# Tuning a minibinder against a cyanobacterial antitoxin

The target was the antitoxin component of a toxin-antitoxin system from Cyanophyceae, or possibly one domain of that protein. Its binding site combined a hydrophobic patch, formed by helical residues, with charged side chains and loops around it.

Target sequence: MANKKYQSIKEIAQRFDLDKTDVKHLFGISESTQFRYEKQNPILKDAVVDRLERFNRITKLALELFEDEVETKRWLSTPKTALSGETPLMALATDAGAKKVEAMLYRAEYGMFG

Starting minibinder, 87 residues: SEDEQFREILGALALERLEPDEREFLKGYLRVNREDYSPDTARRLSELRRRRRAGEELTPEERETLERLFKKFMALFEALEDFAASQ

The two are predicted to dock like this:
Amino acid sequence: MANKKYQSIKEIAQRFDLDKTDVKHLFGISESTQFRYEKQNPILKDAVVDRLERFNRITKLALELFEDEVETKRWLSTPKTALSGETPLMALATDAGAKKVEAMLYRAEYGMFG
Amino acid sequence: SEDEQFREILGALALERLEPDEREFLKGYLRVNREDYSPDTARRLSELRRRRRAGEELTPEERETLERLFKKFMALFEALEDFAASQ
Repeated sequence: MANKKYQSIKEIAQRFDLDKTDVKHLFGISESTQFRYEKQNPILKDAVVDRLERFNRITKLALELFEDEVETKRWLSTPKTALSGETPLMALATDAGAKKVEAMLYRAEYGMFG
Repeated sequence: SEDEQFREILGALALERLEPDEREFLKGYLRVNREDYSPDTARRLSELRRRRRAGEELTPEERETLERLFKKFMALFEALEDFAASQ
């Protein structure tokens, strides 16, 4: 597949206002490694790419539902009772959380706009 | 009547599969927020989203209306989700 470089993570961190702790949580990259990667812009390891692709797939679904970046970011950053108080954005750190967020998005799509 | 308006809103939003407590919650929510929600605005939202998804270019005025109504009805849906998750 096309090579994914650290620049891709920098771009989503800017778009979704992710700090270094968020990037570590979502993608498994320690803060010291992030510092090194900002200089080197290396090709990402497969495990990191898998997490990035999952993140992008689910956030794309959210953008398609809302059709507005501001509202998408608000929803993704709002703690949800269905996620035990976690935000949808942070829930994307795990496959189980991503599946729950995806289900919430599909339910909104089919239960509200039919 | 109020019950007819409620049913029309649910139909326009495809929200016919509510548990009894969710239905009661939503009735209360709509009564408290009646200035923000009506069958006409629910149908308008549903129509505008359908047209845009079908590839139609909306006018700037229609896009603004869609954006405004989507925010209001999404707030309703989020309130319903929060209620359901707390049961």

The patch included target Leu65, Phe66, Trp75, Ala108, Met112 and Phe113. Beside it, the target presented acidic Glu67, Glu71 and Glu109, basic Arg74 and Lys80, and the loop residues Thr81 and Ala82. The binder met this surface mainly with its third and fourth helices.

All structures and binding outcomes described here came from computational prediction, not from measurement. Each mutant carried one substitution and was compared with the current lead, meaning the best design up to that point.

## Helix 4, the target loop and the edge of the patch

Ala85Tyr, near the end of binder helix 4, was expected to reduce affinity. Alanine had rested against target Thr81 and Ala82, and tyrosine reached only the same residues. The ring added bulk without finding a new partner, which suggested that this loop had little to offer a large side chain. The starting design remained the current lead.

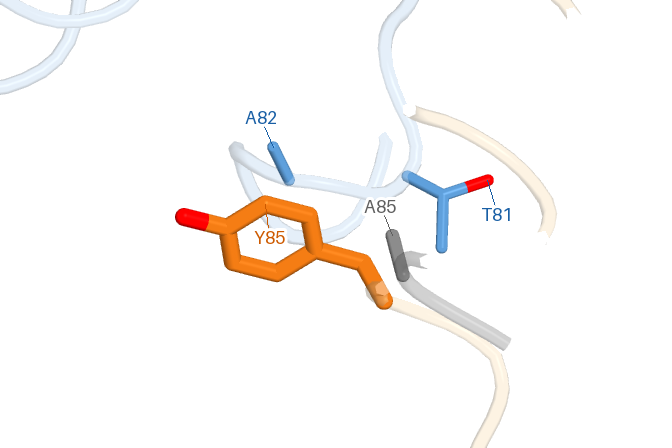
Binder substitution Ala85Tyr, with the old side chain in gray, the new one in orange, and target Thr81 and Ala82 in blue. These views use one predicted model apiece and draw its polar contacts as dashes; only those that persist from model to model count as bonds in the text.

With Phe77Asn, also in helix 4, predicted affinity fell. Phenylalanine had covered target Ala108, whereas asparagine lay against target Met112, and binder Leu15 lost its contact with target Gly111. A small polar amide was probably a poor replacement for an aromatic ring on this nonpolar surface, so Phe77 was kept.

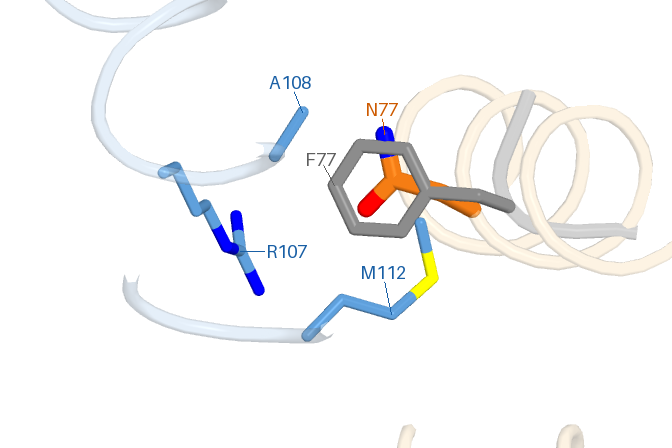
Binder substitution Phe77Asn beside target Arg107, Ala108 and Met112.

The Ala85Leu mutant was predicted to bind far more weakly and was set aside. Where alanine had fitted against target Thr81 and Ala82, the leucine mutant could not be placed reliably on the target, leaving no new contacts to interpret. Crowding of the loop by the larger side chain was a possible cause.

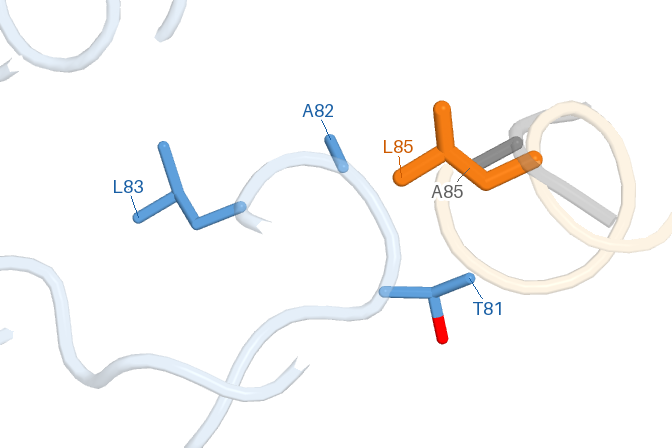
Binder substitution Ala85Leu, laid onto the earlier design's pose, with target Thr81, Ala82 and Leu83.

Asp82Asn, about one helical turn back, had a negative predicted effect. The binder's aspartate had formed a hydrogen bond with target Thr81, which asparagine only grazed. The two side chains are similar in size, but a carboxylate is generally the stronger hydrogen bond acceptor, and that may have mattered here. New contacts elsewhere, including salt bridges from binder Glu22 to target Arg107 and from binder Arg53 to target Glu67, did not compensate. Aspartate stayed.

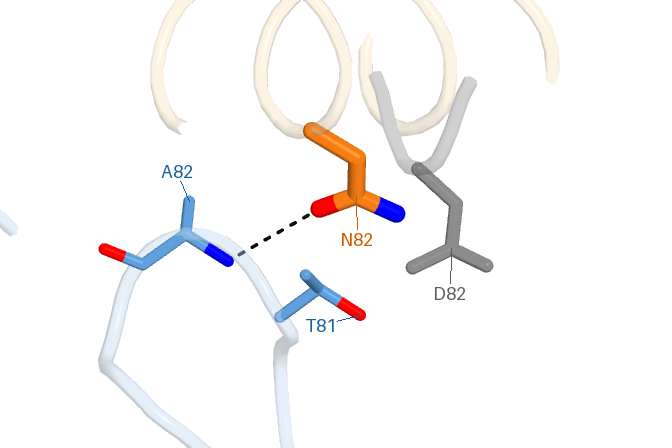
Binder substitution Asp82Asn next to target Thr81 and Ala82.

## The target's acidic side chains

Arg53Asn, in helix 3, left predicted affinity about the same and was not adopted. Arginine had made a salt bridge with target Glu109, while the shorter, neutral asparagine scarcely reached it. The bridge appeared dispensable, perhaps because binder Arg49 also paired with that glutamate in the current lead.

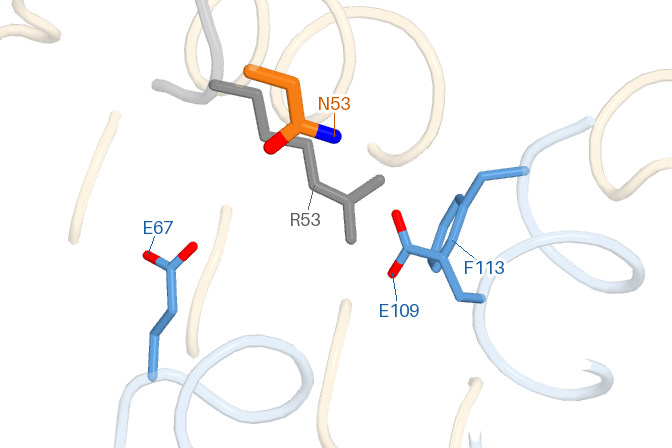
Binder substitution Arg53Asn with target Glu67, Glu109 and Phe113.

Ala75Arg, in helix 4, was expected to enhance affinity. Alanine had made no lasting contact with the target, but arginine was long enough to form a salt bridge with target Glu71 and lie along target Arg74. This brought two positive charges close together, a cost that the new pairing and packing apparently outweighed. The mutant became the current lead.

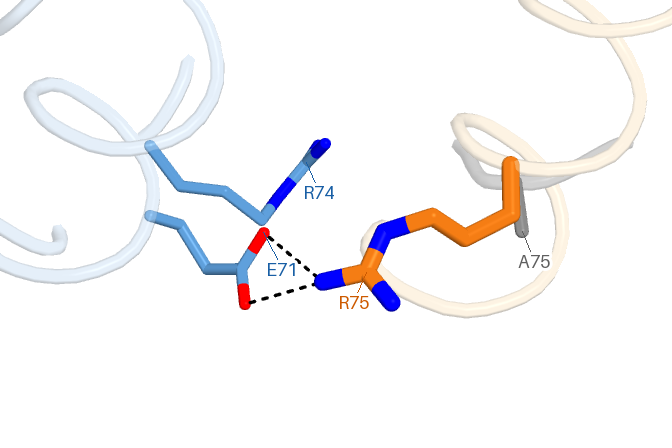
Binder substitution Ala75Arg with target Glu71 and Arg74.

## Around the target's C-terminal residues and basic side chains

The predicted effect of Leu13Met, in helix 1, was neutral. In the current lead, leucine only brushed target Gly111, Met112 and Phe113, while flexible methionine settled against Met112. This closer contact brought no evident benefit, and leucine was retained.

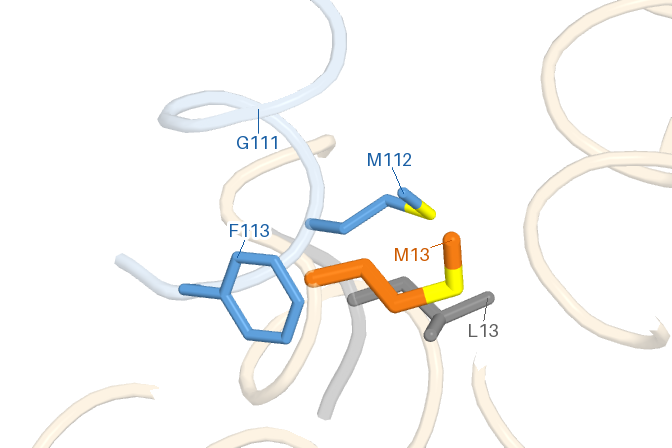
Binder substitution Leu13Met near target Gly111, Met112 and Phe113.

With Ser46Val, in helix 3, predicted affinity rose. Serine had made glancing contact with target Phe113, and valine made equally light contact with target Met112, so the contacts did not explain the gain. A small nonpolar group may simply have suited these surroundings better than a hydroxyl. The current lead now carried both Ala75Arg and Ser46Val.

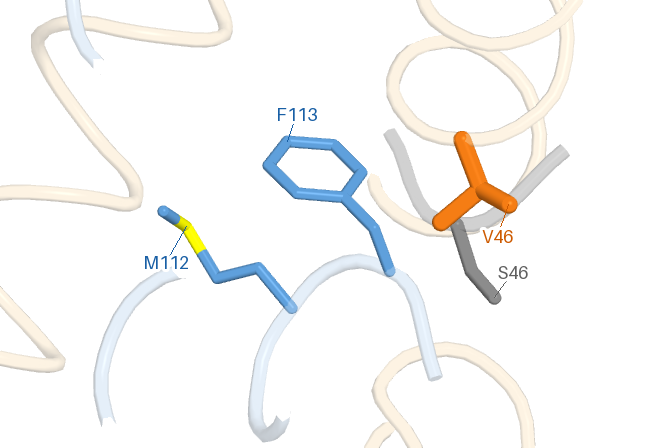
Binder substitution Ser46Val near target Met112 and Phe113.

Glu78Lys, in helix 4, was expected to reduce affinity sharply. Glutamate had formed salt bridges with both target Arg74 and Lys80 while resting against target Trp75. With lysine, no dependable bound arrangement emerged. Reversing the charge probably turned attraction to both basic residues into repulsion, and glutamate was kept.

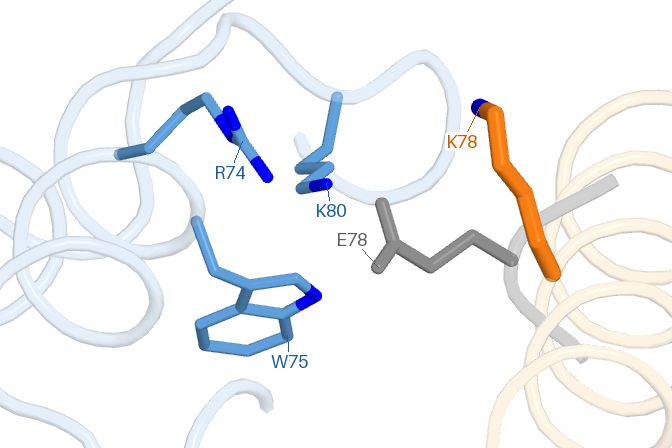
Binder substitution Glu78Lys with target Arg74, Trp75 and Lys80.

## The hydrophobic patch

The Leu45His mutant, altered in helix 3, was predicted to bind about as tightly as the current lead. Leucine had packed against target Phe113, which histidine hardly touched. Binder Arg49 and Arg53 lost their salt bridges to target Glu109, but among other shifts Arg49 gained a hydrogen bond to the backbone of target Phe113, and binder Leu13 met target Met112. The losses and gains may have balanced out, and the substitution was not carried forward.

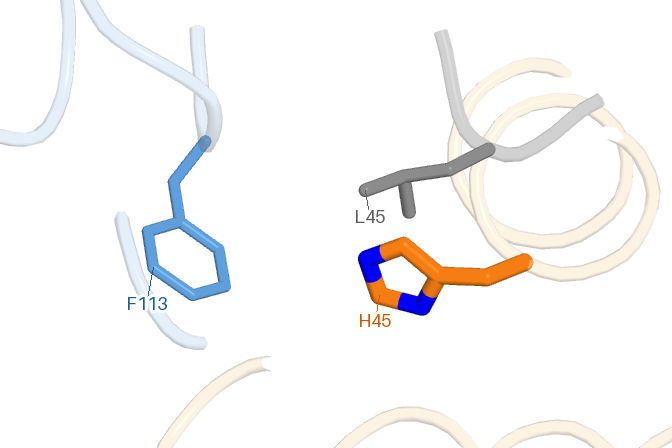
Binder substitution Leu45His beside target Phe113.

Val46Ile made little difference to predicted affinity. Valine had skimmed target Met112, and isoleucine had no consistent target contact. Their similar performance suggested that the advantage over serine came from a property they share, such as nonpolar character, more than from a specific contact. Valine stayed.

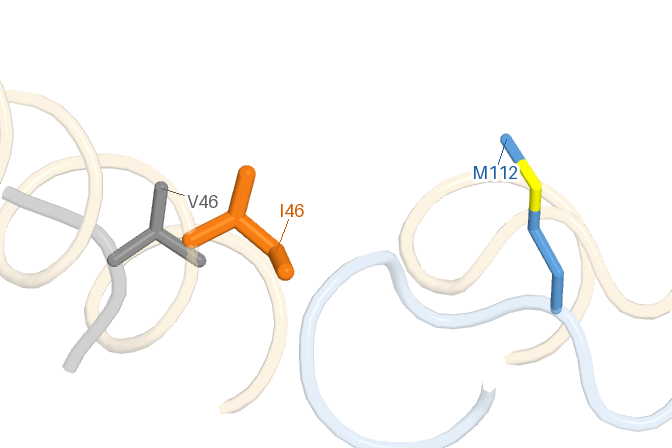
Binder substitution Val46Ile near target Met112.

Predicted affinity held steady with Met74Phe, in helix 4. The binder's methionine had sat against target Phe66 and Met112. Phenylalanine kept both contacts and also reached target Leu65, Trp75 and Ala108. Touching more of the patch thus did not amount to a better fit, and the current lead kept its methionine.

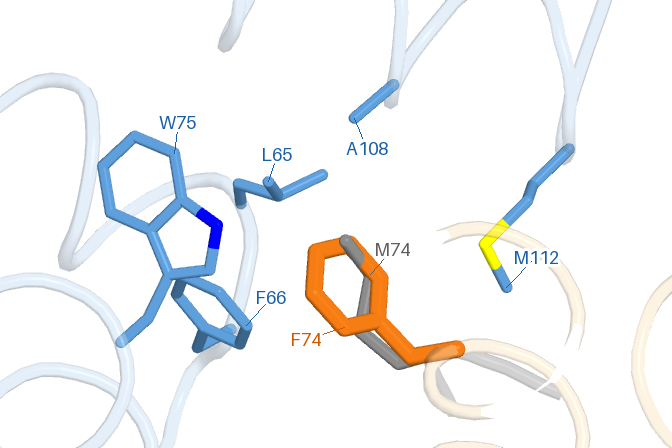
Binder substitution Met74Phe among target Leu65, Phe66, Trp75, Ala108 and Met112.

## Helix 3 opposite target Glu67

For Arg49Leu, the predicted effect was strongly negative. Arginine had hydrogen bonded to the backbone of target Glu64 and Leu65, formed salt bridges with target Glu67 and Glu109, and leaned on target Phe113. Leucine preserved only the Phe113 contact.

Binder Leu13 and Val46 gained contacts with that same ring, and binder Arg53 bonded to the backbone of target Glu109, but these did not make up the loss. Leucine could apparently mimic the hydrocarbon stem of arginine but not its charged, hydrogen bonding tip. Arg49 was retained.

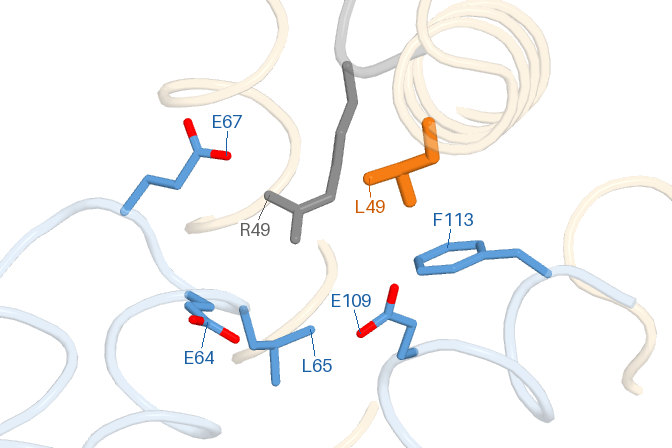
Binder substitution Arg49Leu with target Glu64, Leu65, Glu67, Glu109 and Phe113.

The Arg52His mutant, changed one turn along the helix, was predicted to bind more tightly. Arginine had formed a salt bridge with target Glu67, whereas histidine hydrogen bonded to that residue and packed against it. The compact ring may have fitted more snugly and had less flexibility to lose on binding. Arg52His joined the two earlier substitutions in the current lead.

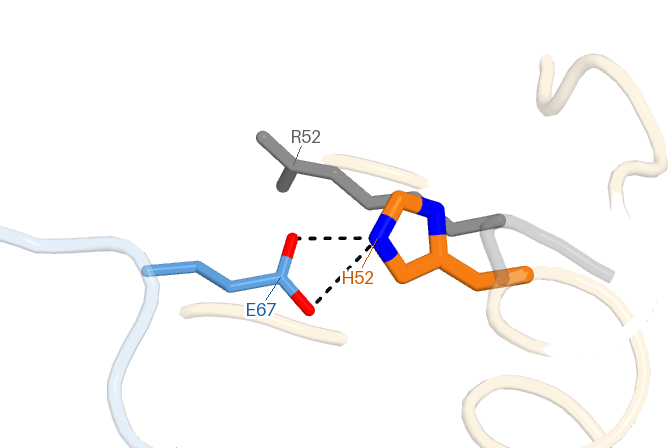
Binder substitution Arg52His beside target Glu67.

## Along helix 4, from the patch to the loop

Met74Phe, now made in the lead containing His52, was expected to reduce affinity greatly and was not kept. Methionine had contacted target Phe66 and Met112. The ring again met target Leu65, Phe66, Trp75 and Ala108, but this time missed Met112. Binder Arg75 also lost its salt bridge with target Glu71 and its packing against target Arg74.

A new hydrogen bond from binder Glu78 to target Trp75 and packing of binder Asp82 against target Thr81 did not offset this. The rigid ring may have shifted how helix 4 sat on the target. The contacts did not reveal why His52 mattered, but the same substitution had fared very differently in two leads just one residue apart.

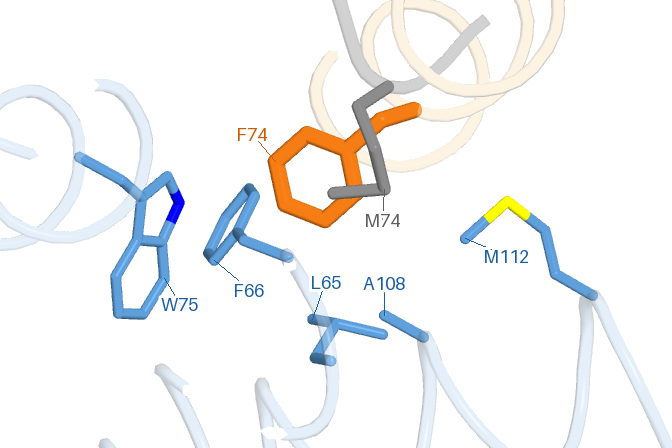
Binder substitution Met74Phe in the His52 background, with target Leu65, Phe66, Trp75, Ala108 and Met112.

Predicted affinity fell with Ala85Gln, so alanine stayed. Glutamine touched target Thr81 and Ala82 just as alanine had, and the contacts alone did not account for the drop. Aromatic, aliphatic and polar replacements had all done worse here, suggesting a preference for a small, helix-favoring residue.

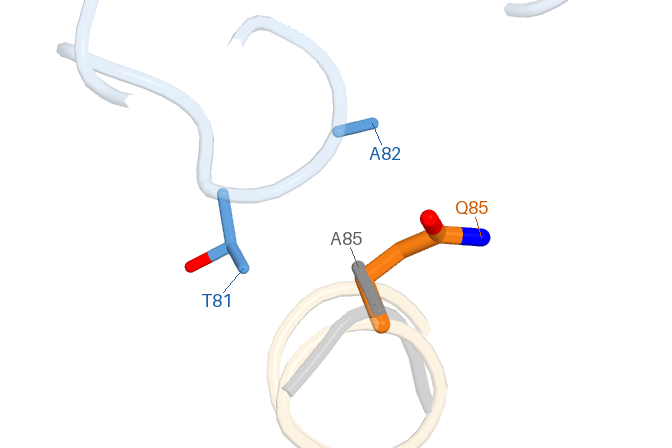
Binder substitution Ala85Gln next to target Thr81 and Ala82.

## The whole interface

The best design combined Ser46Val, Arg52His and Ala75Arg. It was predicted to bind far more tightly than the starting design, and its interface was modelled with confidence.

Final sequence: SEDEQFREILGALALERLEPDEREFLKGYLRVNREDYSPDTARRLVELRRRHRAGEELTPEERETLERLFKKFMRLFEALEDFAASQ

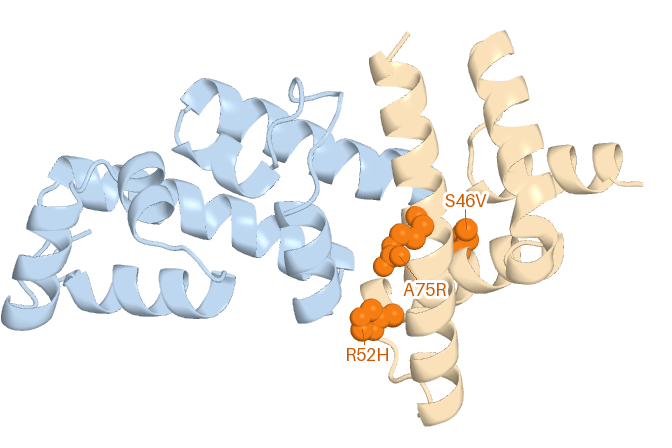
The final complex, with the target in pale blue, the binder in pale orange, and the side chains introduced by Ser46Val, Arg52His and Ala75Arg as orange spheres.

The predictions favored a binder with two charged anchors: Arg49 facing target Glu67, Glu109 and the nearby backbone, and Glu78 facing target Arg74 and Lys80. Over the hydrophobic patch, they favored an aromatic ring at binder position 77 and flexible methionine at 74. Binder Phe70 also covered the patch, although it was never varied.

Around this core, the preferred binder residues were histidine at 52 against target Glu67, arginine at 75 reaching target Glu71, aspartate at 82 bonding to target Thr81, and nonpolar valine or isoleucine at 46. Binder positions 13, 45 and 53 each tolerated the one replacement tried.

The predictions argued against removing or reversing an anchor's charge, neutralizing binder Asp82, placing a small polar residue at binder position 77, combining binder Phe74 with His52, or enlarging binder Ala85 beside the target loop.